Our target was an acyl carrier protein from Defluviimonas, a member of the family that holds growing acyl chains during biosynthesis. The site was a mostly helical surface, with exposed hydrophobic side chains set among acidic ones.

Here is the target sequence: MPDTEIQLRFLTARILDIDAESITPATRFVEDLGVGSLETVELMMAFEHELDMEIPDDVVETLRTFGAAVNYVRANRYLAGSVA

And here is the starting design, a minibinder of 73 residues: SDAAYKARLLRRSREVFEEKAPFPPPDMEEALRLAGRLADARIQNASDEEKKRARQEFKGYVERVLEELARMQ

On the target, L38, V41 and M45 formed a nonpolar strip, with H49 at one end and the acids E39, E42, E48, E50, E54 and D57 around it. The binder faced this site with three helices. Every structure here was computed, and every binding outcome was predicted from those models, not measured. Each mutant was made from the best design up to that point, which we'll call the working design.

## Mutant 1: position 5

We began with Y to P at position 5, in the binder's first helix. The tyrosine had rested against target M45 and H49 and hydrogen bonded to the M45 backbone. Compared with the starting design, the proline mutant showed a loss of predicted affinity. It could not be placed reliably on the target. Proline has neither the aromatic ring nor the hydroxyl, and it may also have disturbed the helix. Y5 stayed.

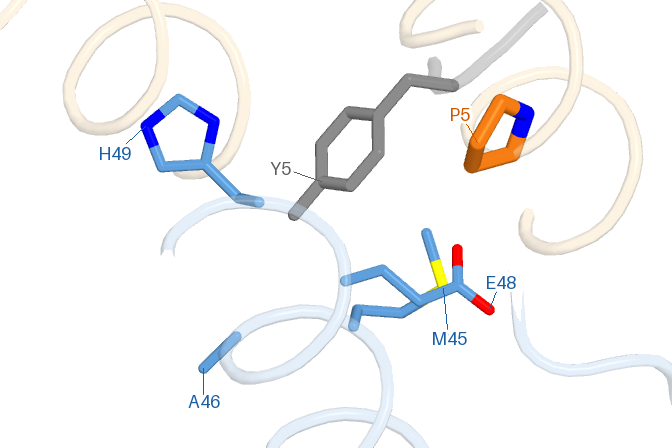
Y to P at position 5, overlaid on the earlier pose, with the old side chain gray, the new one orange, and target M45, A46, E48 and H49 blue. The close-ups each come from a single predicted structure, whose polar contacts are dashed; the text counts only contacts that most of the models share.

## Mutant 2: position 12

Further along that helix came R to L at position 12. The arginine had lain across target V41 and M45, formed salt bridges with E48 and D57, and hydrogen bonded to the backbone of I55. With leucine in place, predicted binding was far weaker than for the working design, and no convincing complex emerged. Leucine could imitate the arginine's hydrocarbon stem, but probably nothing made up for the charged tip. R12 was kept.

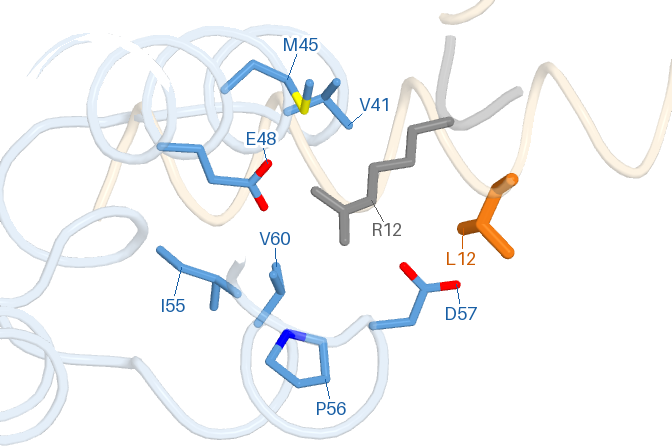
R to L at position 12, overlaid on the earlier pose, with target V41, M45, E48, I55 and D57.

## Mutant 3: positions 8 and 11

This mutant combined R to M at position 8 with R to K at position 11, both in the first helix. Binder R8 had touched target M45 and paired with E48 and E54, while binder R11 had paired with target D57. Modelled affinity fell sharply relative to the working design, and neither replacement was kept. The binding geometry was uncertain. Losing a positive charge beside two acids was a plausible cause, though the lysine may have contributed.

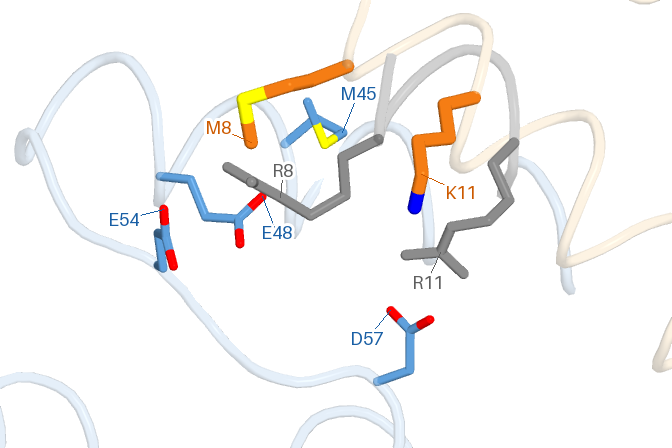
R to M at position 8 and R to K at position 11, with target M45, E48, E54 and D57.

## Mutant 4: positions 13 and 43

Next were S to E at position 13, in the first helix, and I to Y at position 43, in the second. The serine had only grazed target L38 and V41, and the isoleucine had just brushed target H49. Against the working design, this binder showed a large loss of predicted affinity and was set aside. It had no dependable pose. Perhaps there was too little room for larger side chains, or glutamate was unwelcome on an acidic target, but the two replacements could not be separated.

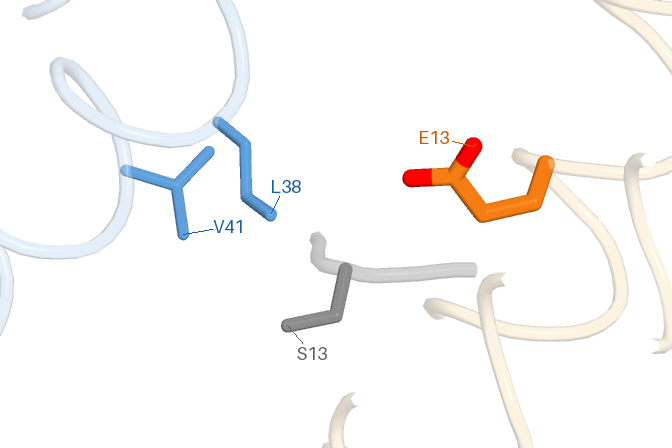
S to E at position 13, overlaid on the earlier pose, with target L38 and V41.

## Mutant 5: positions 8 and 9

Here R to Y at position 8 came with L to A at position 9. Both old side chains had leaned on target M45, and the arginine had also bridged to target E48 and E54. With this pair in place, binding was predicted to be much weaker, so the working design stood. The model offered no trustworthy arrangement. A charge and some hydrophobic bulk had gone together, and either could have mattered.

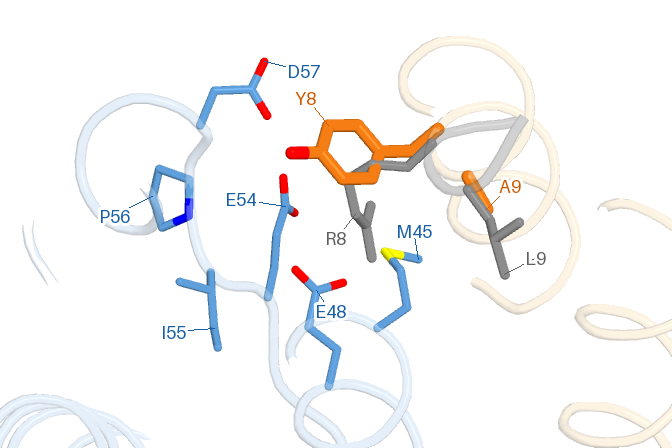
R to Y at position 8 and L to A at position 9, overlaid on the earlier pose, with target M45, E48 and E54.

## Mutant 6: position 42

In the second helix, the replacement was R to Y at position 42. The arginine had formed a salt bridge with target E42, lain against A46 and H49, and made a backbone hydrogen bond to H49. Predicted affinity increased, and this mutant became the working design. Tyrosine gave up the salt bridge but kept the other contacts. Its flat, rigid ring may have suited the surface of target A46 and H49 better than a flexible chain, although the contacts alone did not explain the gain.

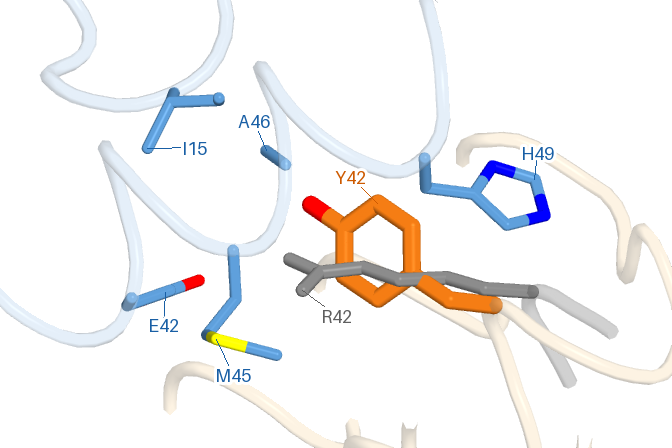
R to Y at position 42, with target I15, E42, M45, A46 and H49.

## Mutant 7: positions 8 and 16

Back in the first helix, R to K at position 8 was joined by V to A at position 16. The arginine had paired with target E48 and E54, and the valine had sat against target S37 and L38. Compared with the working design, this binder gained predicted affinity, and both replacements were carried forward.

The lysine paired with target E48 and touched M45, letting go of E54, while the alanine kept the valine's partners. Elsewhere, binder D48 picked up packing and a salt bridge with target R14. Smaller side chains may have let the binder settle differently, but neither replacement could be credited alone.

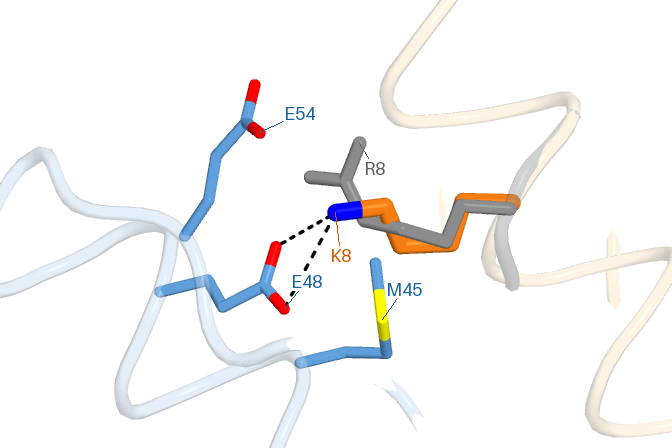
R to K at position 8, with target M45, E48 and E54.

## Mutant 8: positions 51 and 59

The third helix received K to I at position 51 and K to Y at position 59. These lysines had formed salt bridges with target E50 and E39, respectively. With both replaced, computed binding was far weaker than for the working design. The isoleucine found no consistent partner, while the tyrosine lay against target E39 and hydrogen bonded to E42. That neutral contact apparently did not repay the lost charge pairing, and both lysines stayed.

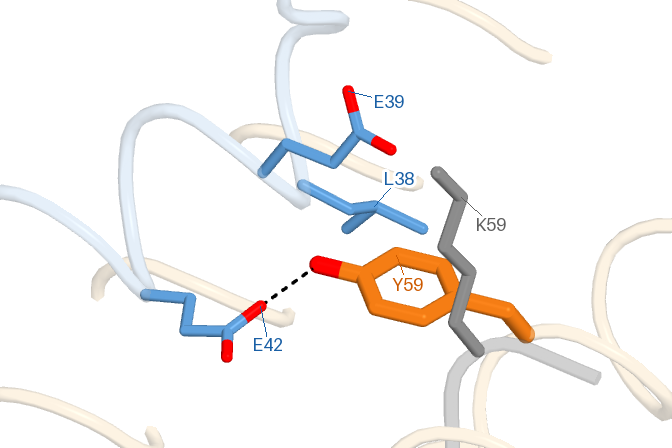
K to Y at position 59, with target L38, E39 and E42.

## Mutant 9: position 12

Then came R to A at position 12, where the arginine still reached target V41, M45, E48, I55 and D57. Predicted affinity dropped steeply from that of the working design, and the mutant was discarded. No clear binding mode was found. Alanine offers neither a long stem nor a charge, so it presumably forfeited both the packing and the polar bonds.

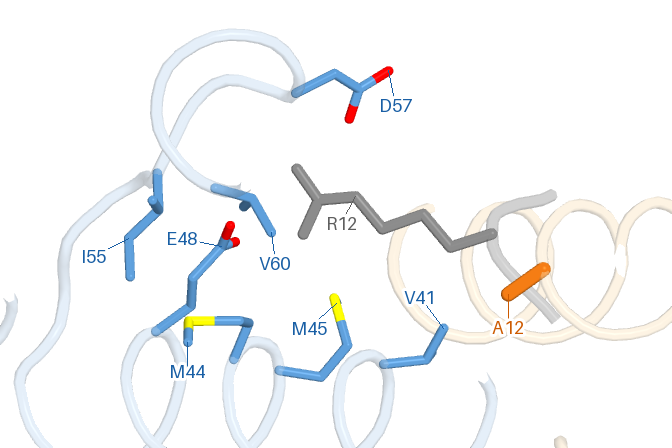
R to A at position 12, overlaid on the earlier pose, with target V41, M45, E48, I55 and D57.

## Mutant 10: positions 11 and 42

This one paired R to H at position 11 with Y to K at position 42. Binder R11 had bridged to target D57. The tyrosine had covered target A46 and H49 and, in the current model, also hydrogen bonded to target E42. Relative to the working design, the mutant showed a large predicted loss of affinity and was not kept. Its placement was unreliable. A mostly neutral histidine would pair poorly with an acid, and lysine has no ring, so either might have been responsible.

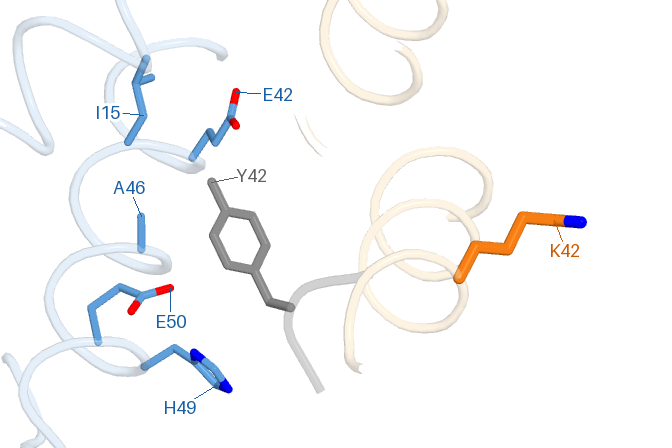
Y to K at position 42, overlaid on the earlier pose, with target E42, A46, H49 and E50.

## Mutant 11: position 42

Y to S at position 42 changed only that tyrosine, the partner of target E42, A46 and H49. With serine there, binding was expected to be far weaker than for the working design, and the complex was poorly defined. Serine also has a hydroxyl, which suggested that the ring's reach and surface were what counted. Binder Y42 remained.

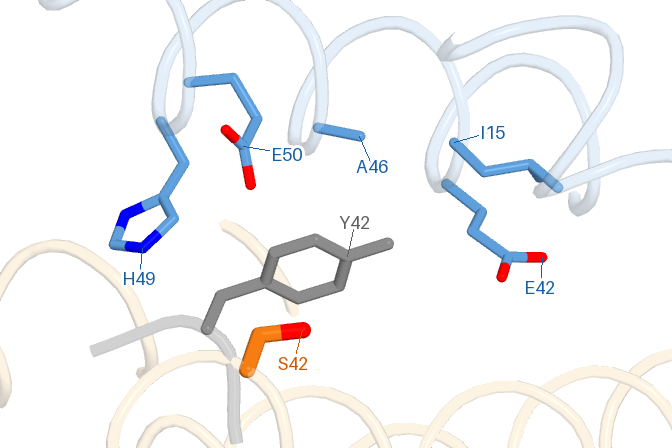
Y to S at position 42, with target I15, E42, A46, H49 and E50.

## Mutant 12: position 55

In the third helix we next had R to V at position 55. The arginine had packed against target I15, hydrogen bonded to its backbone, and formed a salt bridge with target E42. Modelled affinity decreased greatly, leaving the working design unchanged. There was no secure pose to inspect, but a short, uncharged valine was unlikely to span those two target residues.

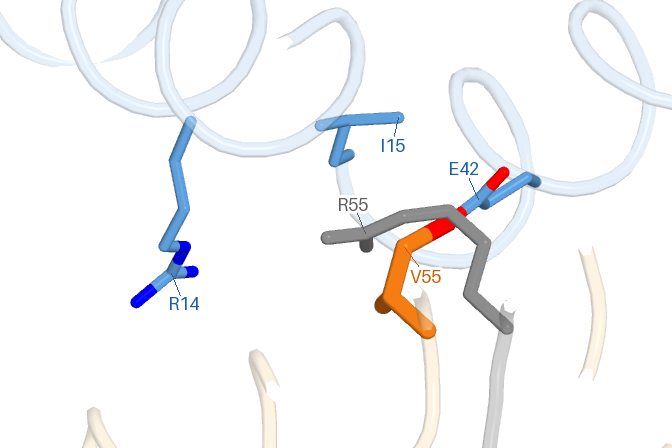
R to V at position 55, with target R14, I15 and E42.

## Mutant 13: positions 13 and 42

S to N at position 13 came together with Y to R at position 42. The serine had lightly touched target L38 and V41, and the tyrosine had engaged target E42, A46 and H49. Beside the working design, this binder showed a large loss of computed affinity and was dropped. Its pose was unresolved. Arginine at 42 had been workable, though less favorable, in the starting design, so crowding at position 13 may have added to the cost. That replacement was never tested alone.

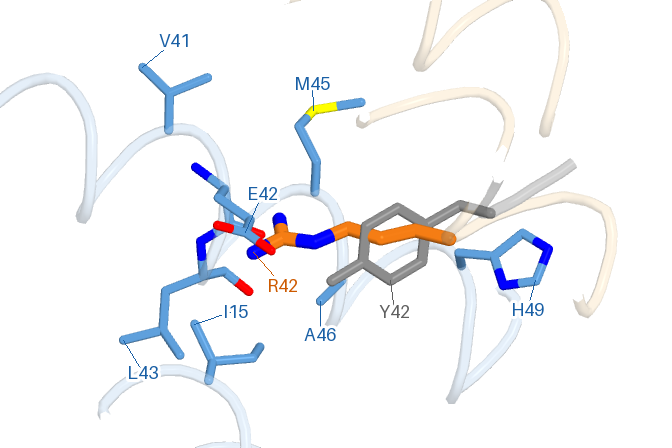
Y to R at position 42, overlaid on the earlier pose, with target E42, M45, A46 and H49.

## Mutant 14: position 38

Now take L to Y at position 38, in the binder's second helix, where leucine had rested on target E42. With tyrosine in place, predicted binding was much weaker than for the working design. The new ring still touched target E42, but packing was lost elsewhere: binder Y42 on target A46, binder D48 on target R14, and binder F58 on target L38. The extra bulk probably shifted the binder on its site. The leucine stayed.

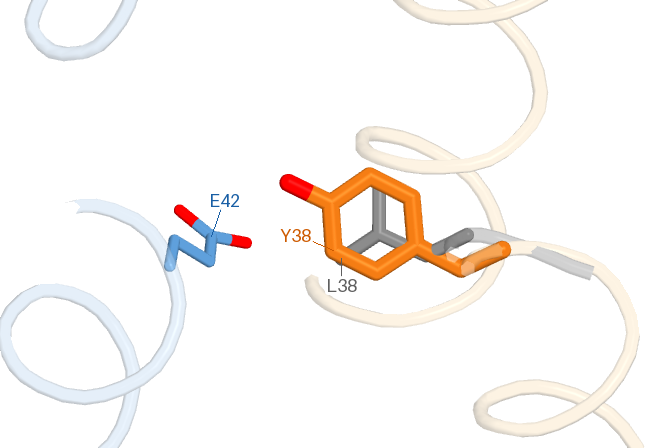
L to Y at position 38, with target E42.

## Mutant 15: position 12

R to L at position 12 then came up again, this time in the updated working design. The arginine had the same target partners, V41, M45, E48, I55 and D57. Predicted affinity fell heavily, with no credible pose, and R12 was retained. In both backgrounds, a purely hydrophobic side chain seemed unable to stand in for its polar network.

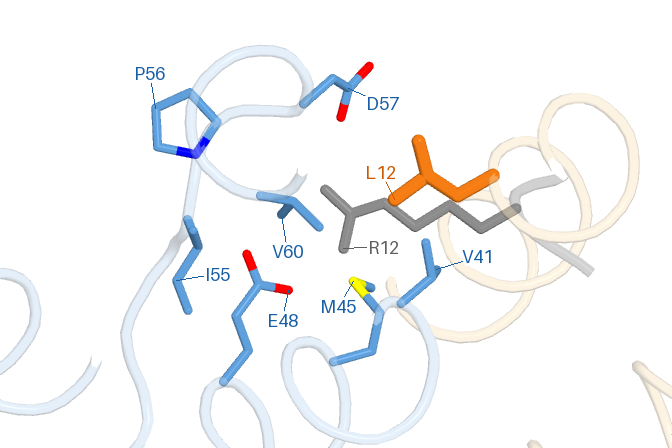
R to L at position 12, with target V41, M45, E48, I55 and D57.

## Mutant 16: position 51

K to E at position 51 replaced the third-helix lysine that had paired with target E50. In comparison with the working design, the glutamate mutant showed a large loss of predicted affinity and went no further. The model could not settle its position. Reversing the charge likely turned an attraction into a repulsion.

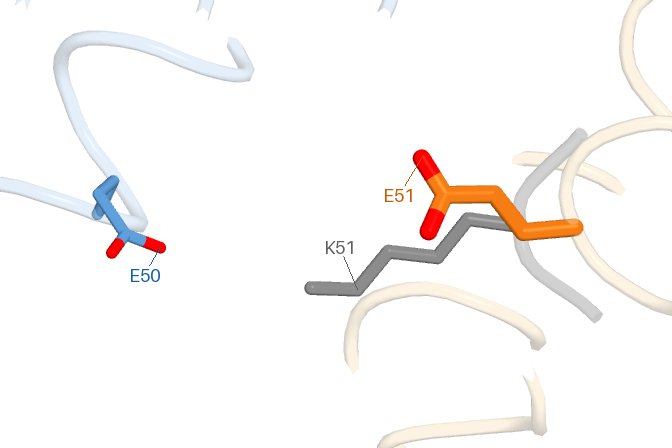
K to E at position 51, with target E50.

## Mutant 17: position 9

In the first helix, L to F at position 9 replaced a leucine that had packed against target M45. With phenylalanine there, predicted binding was far stronger, and this mutant became the working design. The ring kept target M45 and also reached V41 and E42. It probably filled space that leucine had left open, burying more of the nonpolar strip.

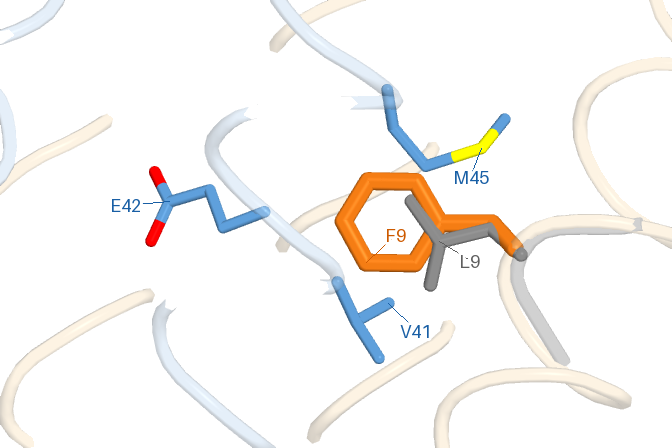
L to F at position 9, with target V41, E42 and M45.

## Mutant 18: position 5

Y to S at position 5 replaced the tyrosine that lay against target M45 and H49 and bonded to the M45 backbone. Predicted affinity decreased sharply relative to the working design, so Y5 was kept. The binder adopted a different pose, with the serine hydrogen bonding to target E39. Since serine and proline both fared poorly, the tyrosine itself probably helped to orient the binder.

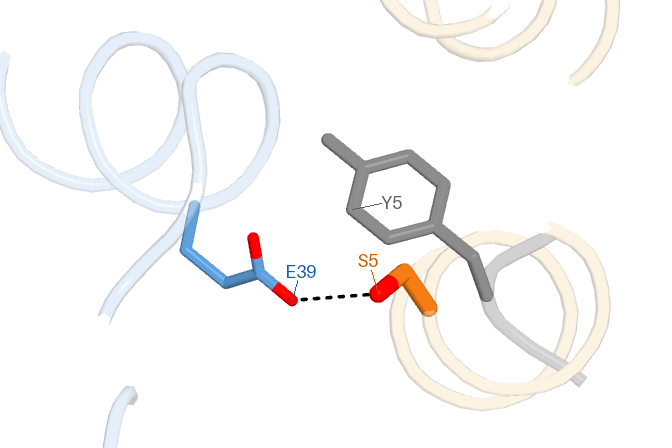
Y to S at position 5, with the old binder overlaid on the new pose and target E39 shown.

## What the predictions favored

The best design overall was mutant 17, with predicted binding far stronger than at the start. It carried R to K at position 8, L to F at position 9, V to A at position 16 and R to Y at position 42.

Its sequence was: SDAAYKAKFLRRSREAFEEKAPFPPPDMEEALRLAGRLADAYIQNASDEEKKRARQEFKGYVERVLEELARMQ

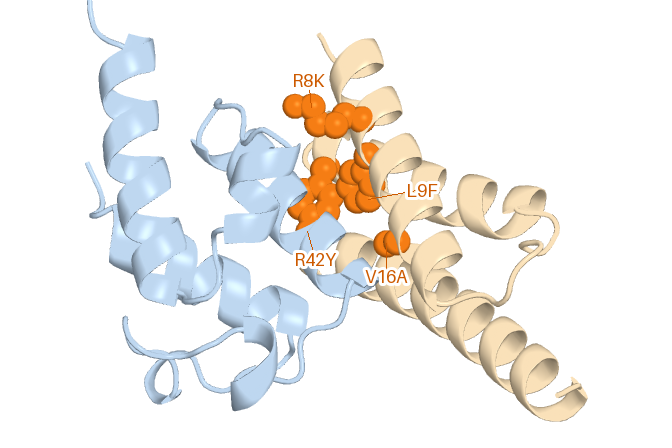
The whole final complex, with the target pale blue, the binder pale orange, and side chains that differ from the start as orange spheres.

So what did this target want? The predictions favored aromatic side chains at binder positions 5, 9 and 42, covering the target helix from V41 to H49. Around them they favored positive charges, most clearly binder R12 facing target E48 and D57, binder R55 facing target E42, and binder K51 facing target E50. Positive residues at binder positions 8, 11 and 59, and small ones at 13 and 16, also belonged to the favored pattern, though that evidence came only from paired replacements.

The models argued against removing or reversing those charges, against serine or proline in place of binder Y5, and against serine in place of binder Y42. Nor did they reward rings everywhere, as tyrosine at binder position 38 showed. Added bulk was favored where it extended the packing on the nonpolar strip and left the surrounding contacts intact.